Engineer: The target is cytochrome c oxidase subunit 6B-like protein new16, from Microascales: MGLFGSSKEETRREAVRSGSAVPTRSERLLCWAARDAYFACLDANNIVNAHAEAAAAAAKCPAESKEFERDCARQWVKYFKDWRVADDARRKRIEKLEKEGAEPINLAVRPVN

The starting antibody Fv is: VH: EVQLQESGAELMKPGASVKISCKATGYSIGINSMEWIKQRPGHSLEWIGEINPGLGLTYYNEKVKGKVTFTADASSNTAYMQLSSLTSEDSAVYYCAREYLGDSYWGQGTTLTVSS VL: DIELTQSPATLSVTPGDSVSLSCRASQSVGNHLHWYQQKSHESPRLLIKYASTLASGIPSRFSGSGSGTDFTLSINSVETEDFGVYFCQQDKSDLLTFGGGTKLDIK

Analyst: All structures and binding outcomes here are computed predictions, not measurements.

Engineer: Numbering each chain sequentially, could VH leucine 55 to aspartate and leucine 57 to alanine give a tighter hold?

Analyst: No, the predicted hold is far looser. VH Leu55 lies against target Trp32, Trp76, Tyr79 and Phe80, and VH Leu57 against Trp76. The mutant cannot be placed reliably, but a charge probably suits this aromatic patch poorly.

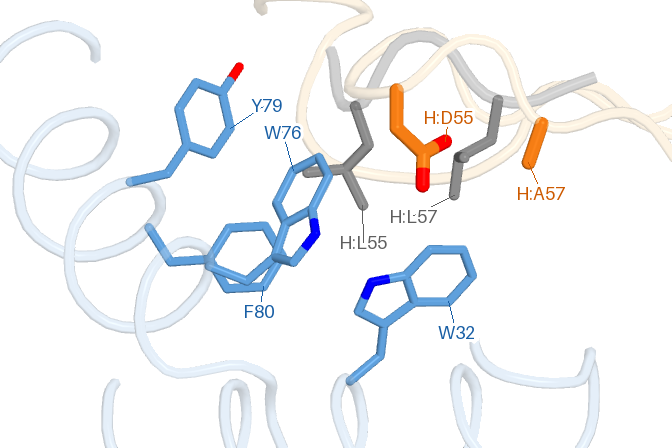
VH leucine 55 to aspartate and leucine 57 to alanine (old gray, new orange), with target Trp32, Trp76, Tyr79 and Phe80 (blue). Only one of the repeated predictions is pictured each time, with dashes for its possible hydrogen bonds; some don't hold up in repeat predictions, and the text doesn't count them.

Engineer: Do VH isoleucine 31 to glutamine and tyrosine 59 to aspartate reduce affinity?

Analyst: Yes, predicted affinity drops. VH Gln31 keeps the backbone hydrogen bond to target Arg35 but loses isoleucine's packing against Arg35 and Phe80. VH Asp59 gives up tyrosine's contact with target Arg28. Either loss could matter.

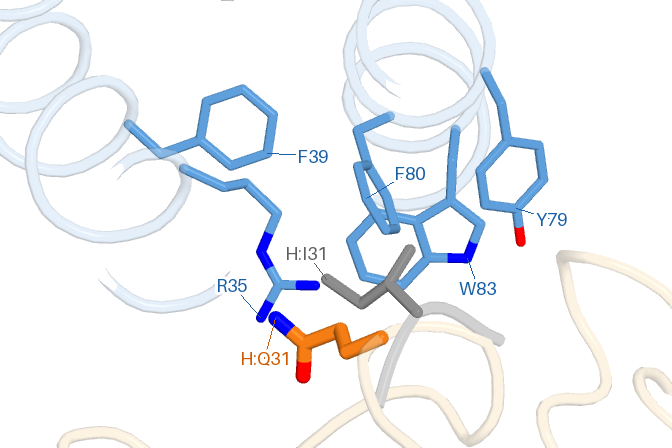
VH isoleucine 31 to glutamine, with target Arg35, Phe80 and Trp83.

Engineer: What is the expected effect of VH glycine 30 to leucine and threonine 58 to isoleucine?

Analyst: They are expected to enhance binding, and this mutant becomes the baseline. VH Leu30 retains the backbone hydrogen bond to target Tyr79 and adds nonpolar contact with Trp83. Position 58 has no consistent target contact either way, though it may contribute indirectly.

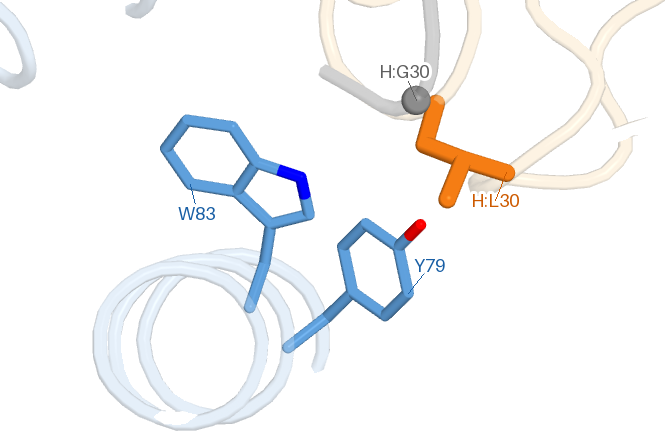
VH glycine 30 to leucine, with target Tyr79 and Trp83.

Engineer: Would a mutant with VH tyrosine 100 to proline and VL lysine 92 to phenylalanine beat the baseline?

Analyst: Probably not; they are predicted to be about even, so the baseline stays. Proline trades hydrogen bonds to target Trp32 and Asp36 for contact with Leu29. New links may compensate, including VL Phe92's backbone bond to target Ser26 and VH Glu99's salt bridge to target Arg28.

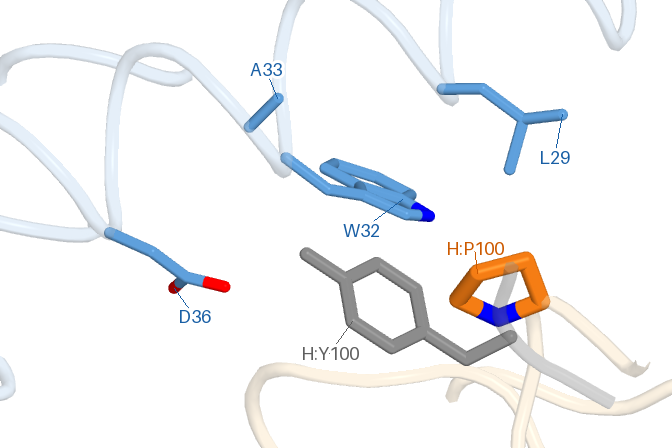
VH tyrosine 100 to proline, with target Leu29, Trp32 and Asp36.

Engineer: Could VH isoleucine 31 to lysine and leucine 101 to phenylalanine weaken the interaction?

Analyst: Yes, the modelled weakening is large. Lysine gains a salt bridge to target Asp36, but loses Phe80 and brings positive charge near Arg35, which may repel it. Phenylalanine touches target Leu29 and Ala33, as leucine does.

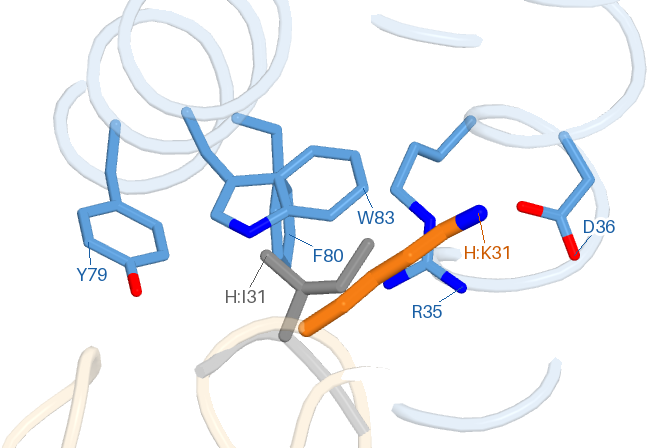
VH isoleucine 31 to lysine, with target Arg35, Asp36 and Phe80.

Engineer: Could VH asparagine 52 to isoleucine and leucine 101 to glycine tighten the hold?

Analyst: No, the predicted hold stays similar, and neither is kept. Isoleucine settles against target Trp32, which asparagine only grazes, while glycine abandons target Leu29 and Ala33. Gain and loss may cancel.

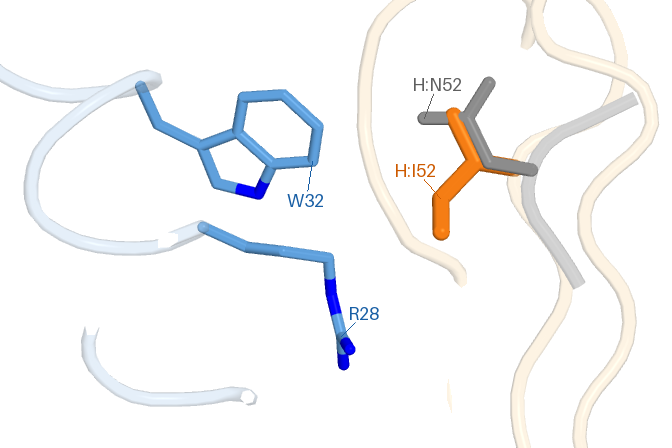
VH asparagine 52 to isoleucine, with target Arg28 and Trp32.

Engineer: Do VH glycine 54 to alanine and leucine 55 to tyrosine reduce affinity?

Analyst: Yes, computed affinity falls sharply. Both add bulk near target Tyr79 and may crowd the aromatic patch, but the mutant's position is too uncertain to assign contacts.

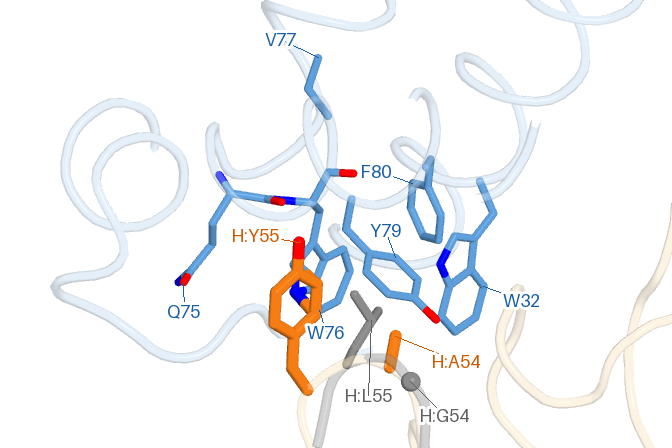
VH glycine 54 to alanine and leucine 55 to tyrosine, with target Trp76, Tyr79 and Phe80.

Engineer: What should VH glutamate 35 to glutamine and glycine 54 to valine do to binding?

Analyst: They are expected to diminish it greatly. No dependable complex emerges, but neutral glutamine cannot preserve glutamate's salt bridge to target Arg25, and valine may strain a loop that suits glycine.

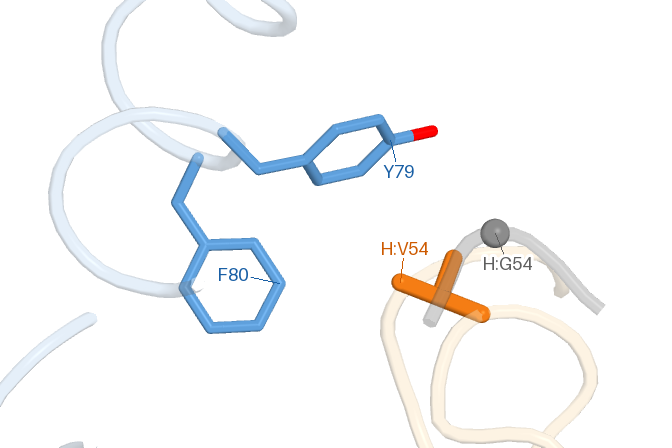
VH glycine 54 to valine, with target Tyr79 and Phe80.

Engineer: If built, would VH tyrosine 100 to histidine with VL aspartate 91 to threonine beat the baseline?

Analyst: Most likely, yes; predicted binding improves, and both carry forward. Histidine keeps tyrosine's packing with target Trp32 and hydrogen bond to Asp36, while threonine, like aspartate, only brushes target Arg25. The benefit may come through neighbours: VH Leu101 reaches Trp32, and VL Ser93 and Asp94 gain backbone bonds to Arg25.

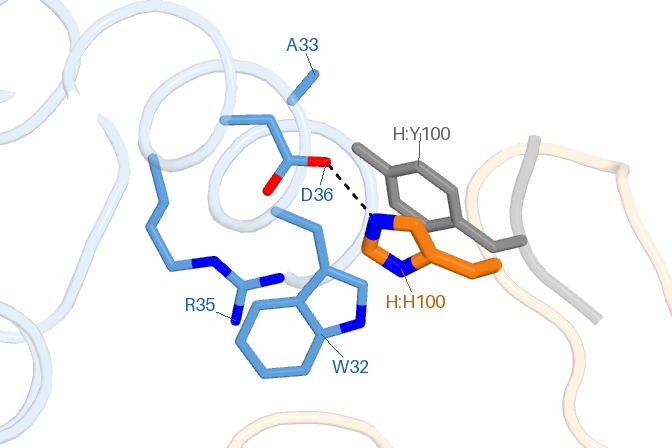
VH tyrosine 100 to histidine, with target Trp32 and Asp36.

Engineer: Could VH isoleucine 31 to phenylalanine and VL aspartate 94 to asparagine weaken the interaction?

Analyst: Yes, it is predicted to be much weaker. Phenylalanine adds target Phe39, but asparagine loses target Thr24 and one hydrogen bond to Arg25. VH Leu30 and His100 also lose their packing, suggesting a disturbed fit.

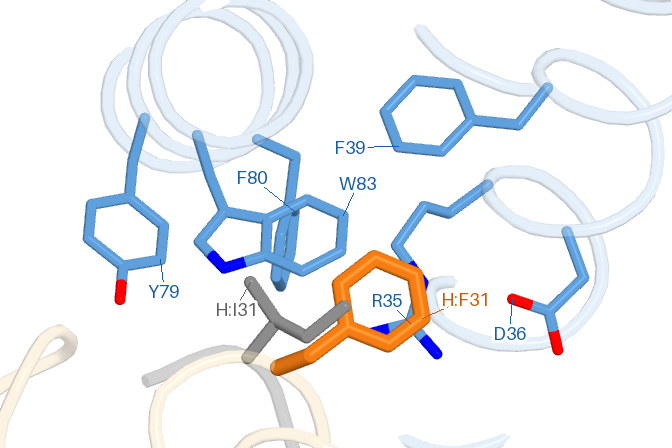
VH isoleucine 31 to phenylalanine, with target Arg35, Phe39 and Trp83.

Engineer: Could VH isoleucine 31 to phenylalanine with leucine 101 to tyrosine give a tighter hold?

Analyst: No, the modelled hold is looser. Phenylalanine again reaches target Phe39, and tyrosine adds hydrogen bonds to target Trp32, Ala33 and Asp36. Yet VH Leu30 and His100 again lose packing, so the larger rings may displace their neighbours.

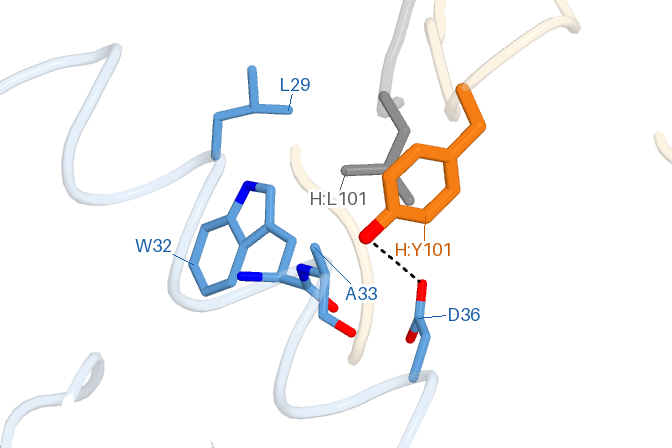
VH leucine 101 to tyrosine, with target Trp32, Ala33 and Asp36.

Engineer: Do VH asparagine 32 to tyrosine and asparagine 52 to phenylalanine reduce affinity?

Analyst: No, they raise predicted affinity, and both join the baseline. VH Phe52 turns a glancing contact into packing against target Trp32 and Phe80, plausibly because its ring suits that aromatic surface. VH position 32 only skims target Arg35 before and after, though neither substitution is tested alone.

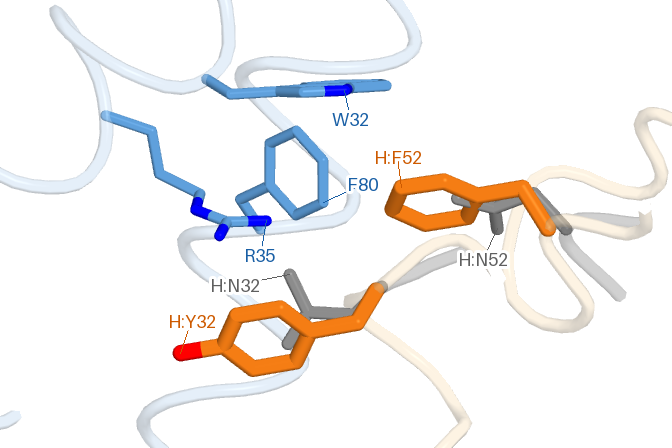
VH asparagine 32 to tyrosine and asparagine 52 to phenylalanine, with target Trp32, Arg35 and Phe80.

Engineer: What is the expected effect of VL threonine 91 to aspartate and aspartate 94 to tryptophan?

Analyst: Binding is expected to diminish greatly. Position 91 stays peripheral. Tryptophan rests against target Thr24 and Arg25 but forfeits aspartate's hydrogen bond to the Arg25 backbone. VH Leu55 also loses target Trp32 and Phe80, suggesting a wider shift.

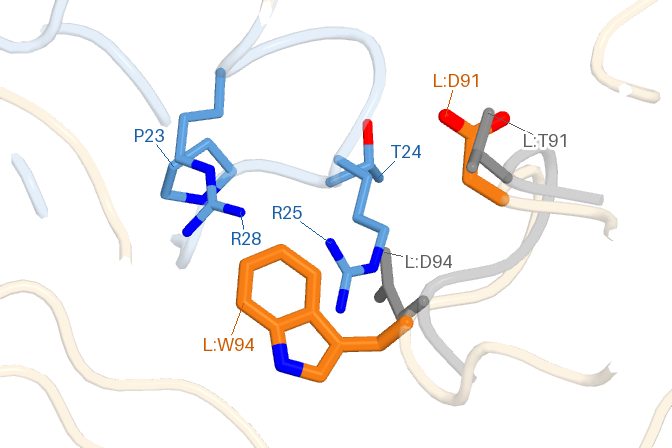
VL threonine 91 to aspartate and aspartate 94 to tryptophan, with target Thr24 and Arg25.

Engineer: Would VH glycine 54 to isoleucine with leucine 55 to phenylalanine beat the baseline?

Analyst: Probably not; it is predicted to fall short. Phenylalanine keeps leucine's partners, and isoleucine adds packing against target Tyr79, Phe80 and Trp83. Apart from VH Leu30 losing its backbone bond to Tyr79, the contacts offer little explanation.

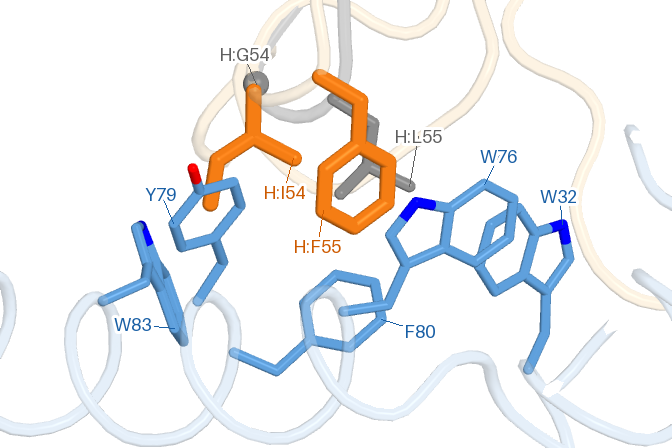
VH glycine 54 to isoleucine and leucine 55 to phenylalanine, with target Tyr79, Phe80 and Trp83.

Engineer: Could VH phenylalanine 52 to isoleucine and leucine 55 to threonine weaken the interaction?

Analyst: Yes, weakening is predicted. Isoleucine keeps target Trp32 but swaps Phe80 for Arg28, and threonine retains only target Trp76. The smaller side chains probably cover the aromatic patch less well.

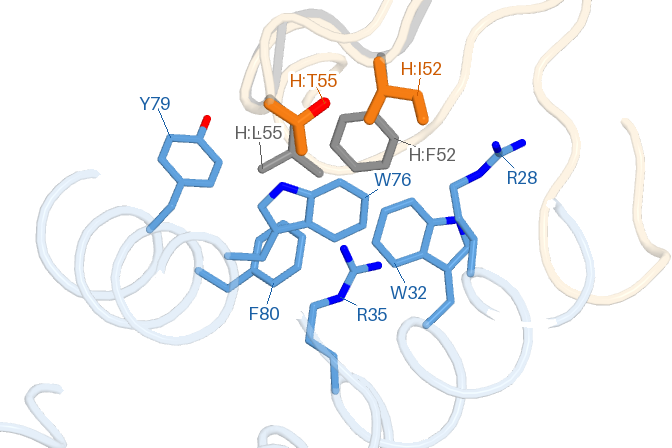
VH phenylalanine 52 to isoleucine and leucine 55 to threonine, with target Trp32, Trp76 and Phe80.

Engineer: Could VL threonine 91 to tryptophan and aspartate 94 to glutamine tighten the hold?

Analyst: No, the computed hold loosens. Tryptophan reaches target Leu29 and glutamine bonds to target Arg28, but aspartate's bond to the target's Arg25 backbone disappears, as does VH Leu55's contact with target Phe80. Those losses may outweigh the gains.

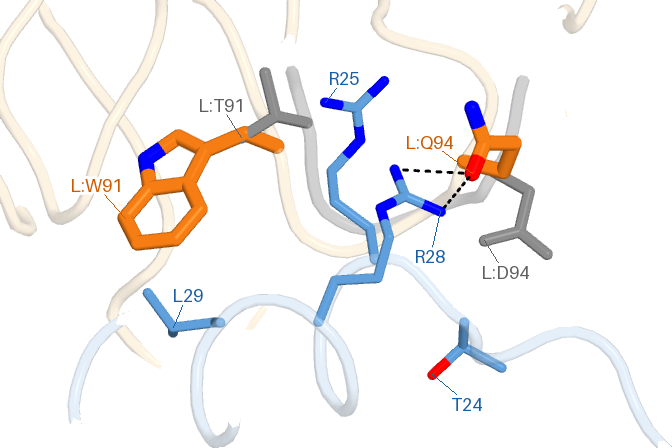
VL threonine 91 to tryptophan and aspartate 94 to glutamine, with target Arg25, Arg28 and Leu29.

Engineer: Do VH leucine 55 to tyrosine and leucine 101 to phenylalanine reduce affinity?

Analyst: Yes, predicted affinity drops steeply. Tyrosine touches target Gln75 and Trp76 but leaves Trp32, Tyr79 and Phe80, and phenylalanine also loses Trp32. The flat rings seem to fit less well than branched leucines.

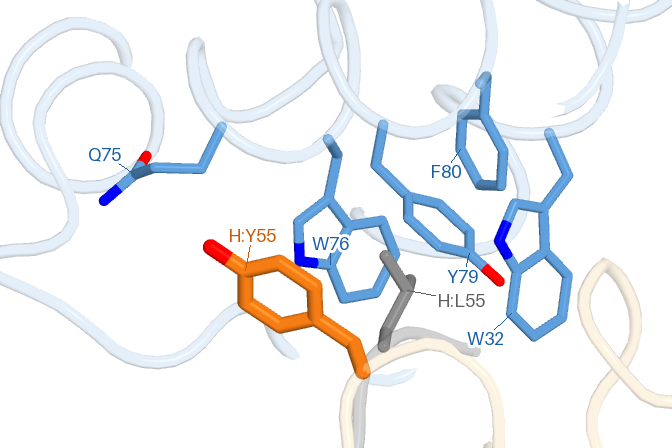
VH leucine 55 to tyrosine, with target Trp32, Gln75 and Trp76.

Engineer: What should VH leucine 30 to proline and glycine 54 to asparagine do to binding?

Analyst: They are expected to diminish it greatly. The mutant has no trustworthy placement, but proline could disrupt leucine's backbone bond to target Tyr79 and packing with Trp83, while asparagine adds polar bulk near Tyr79.

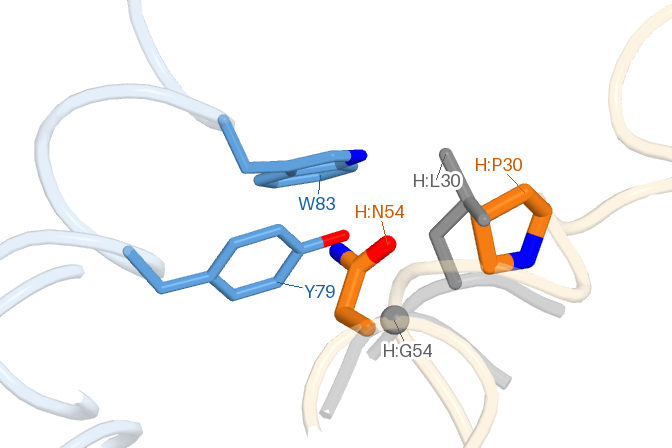
VH leucine 30 to proline and glycine 54 to asparagine, overlaid on the baseline's pose, with target Tyr79 and Trp83.

Engineer: Which design is best overall?

Analyst: The one with VH Leu30, Tyr32, Phe52, Ile58 and His100 plus VL Thr91, predicted to bind far better than the start: VH: EVQLQESGAELMKPGASVKISCKATGYSILIYSMEWIKQRPGHSLEWIGEIFPGLGLIYYNEKVKGKVTFTADASSNTAYMQLSSLTSEDSAVYYCAREHLGDSYWGQGTTLTVSS VL: DIELTQSPATLSVTPGDSVSLSCRASQSVGNHLHWYQQKSHESPRLLIKYASTLASGIPSRFSGSGSGTDFTLSINSVETEDFGVYFCQQTKSDLLTFGGGTKLDIK

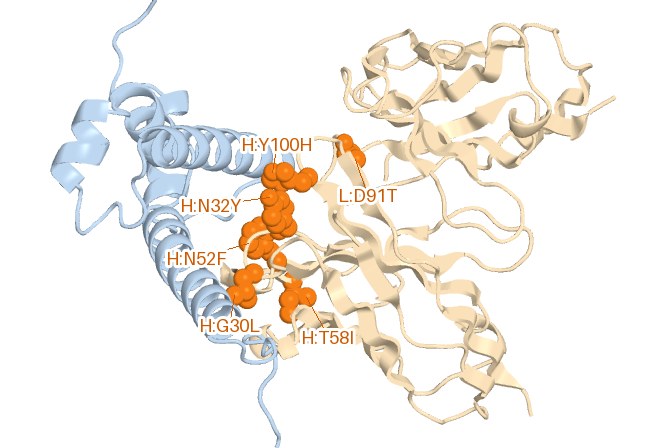
The final complex, with the target pale blue, the binder pale orange and substituted side chains as orange spheres.

Engineer: What does this target want from a binder?

Analyst: The predictions favor fitted hydrophobic side chains over target Trp32, Trp76, Tyr79, Phe80 and Trp83, supplied by VH Leu30, Ile31, Phe52, Leu55, Leu57 and Leu101. They favor acidic partners around target Arg25 and Arg28: VH Glu35 and Glu50 for salt bridges, and VL Asp94 for hydrogen bonds. VH His100 offers a polar ring to target Trp32 and Asp36.

Substitutions come in pairs, so individual blame is uncertain. Still, the predictions argue against replacing VH Gly54 or VL Asp94, against polar, charged or aromatic residues at VH 31 and 55, and against rings at VH 101. Extra contacts often fail to help when existing ones are lost.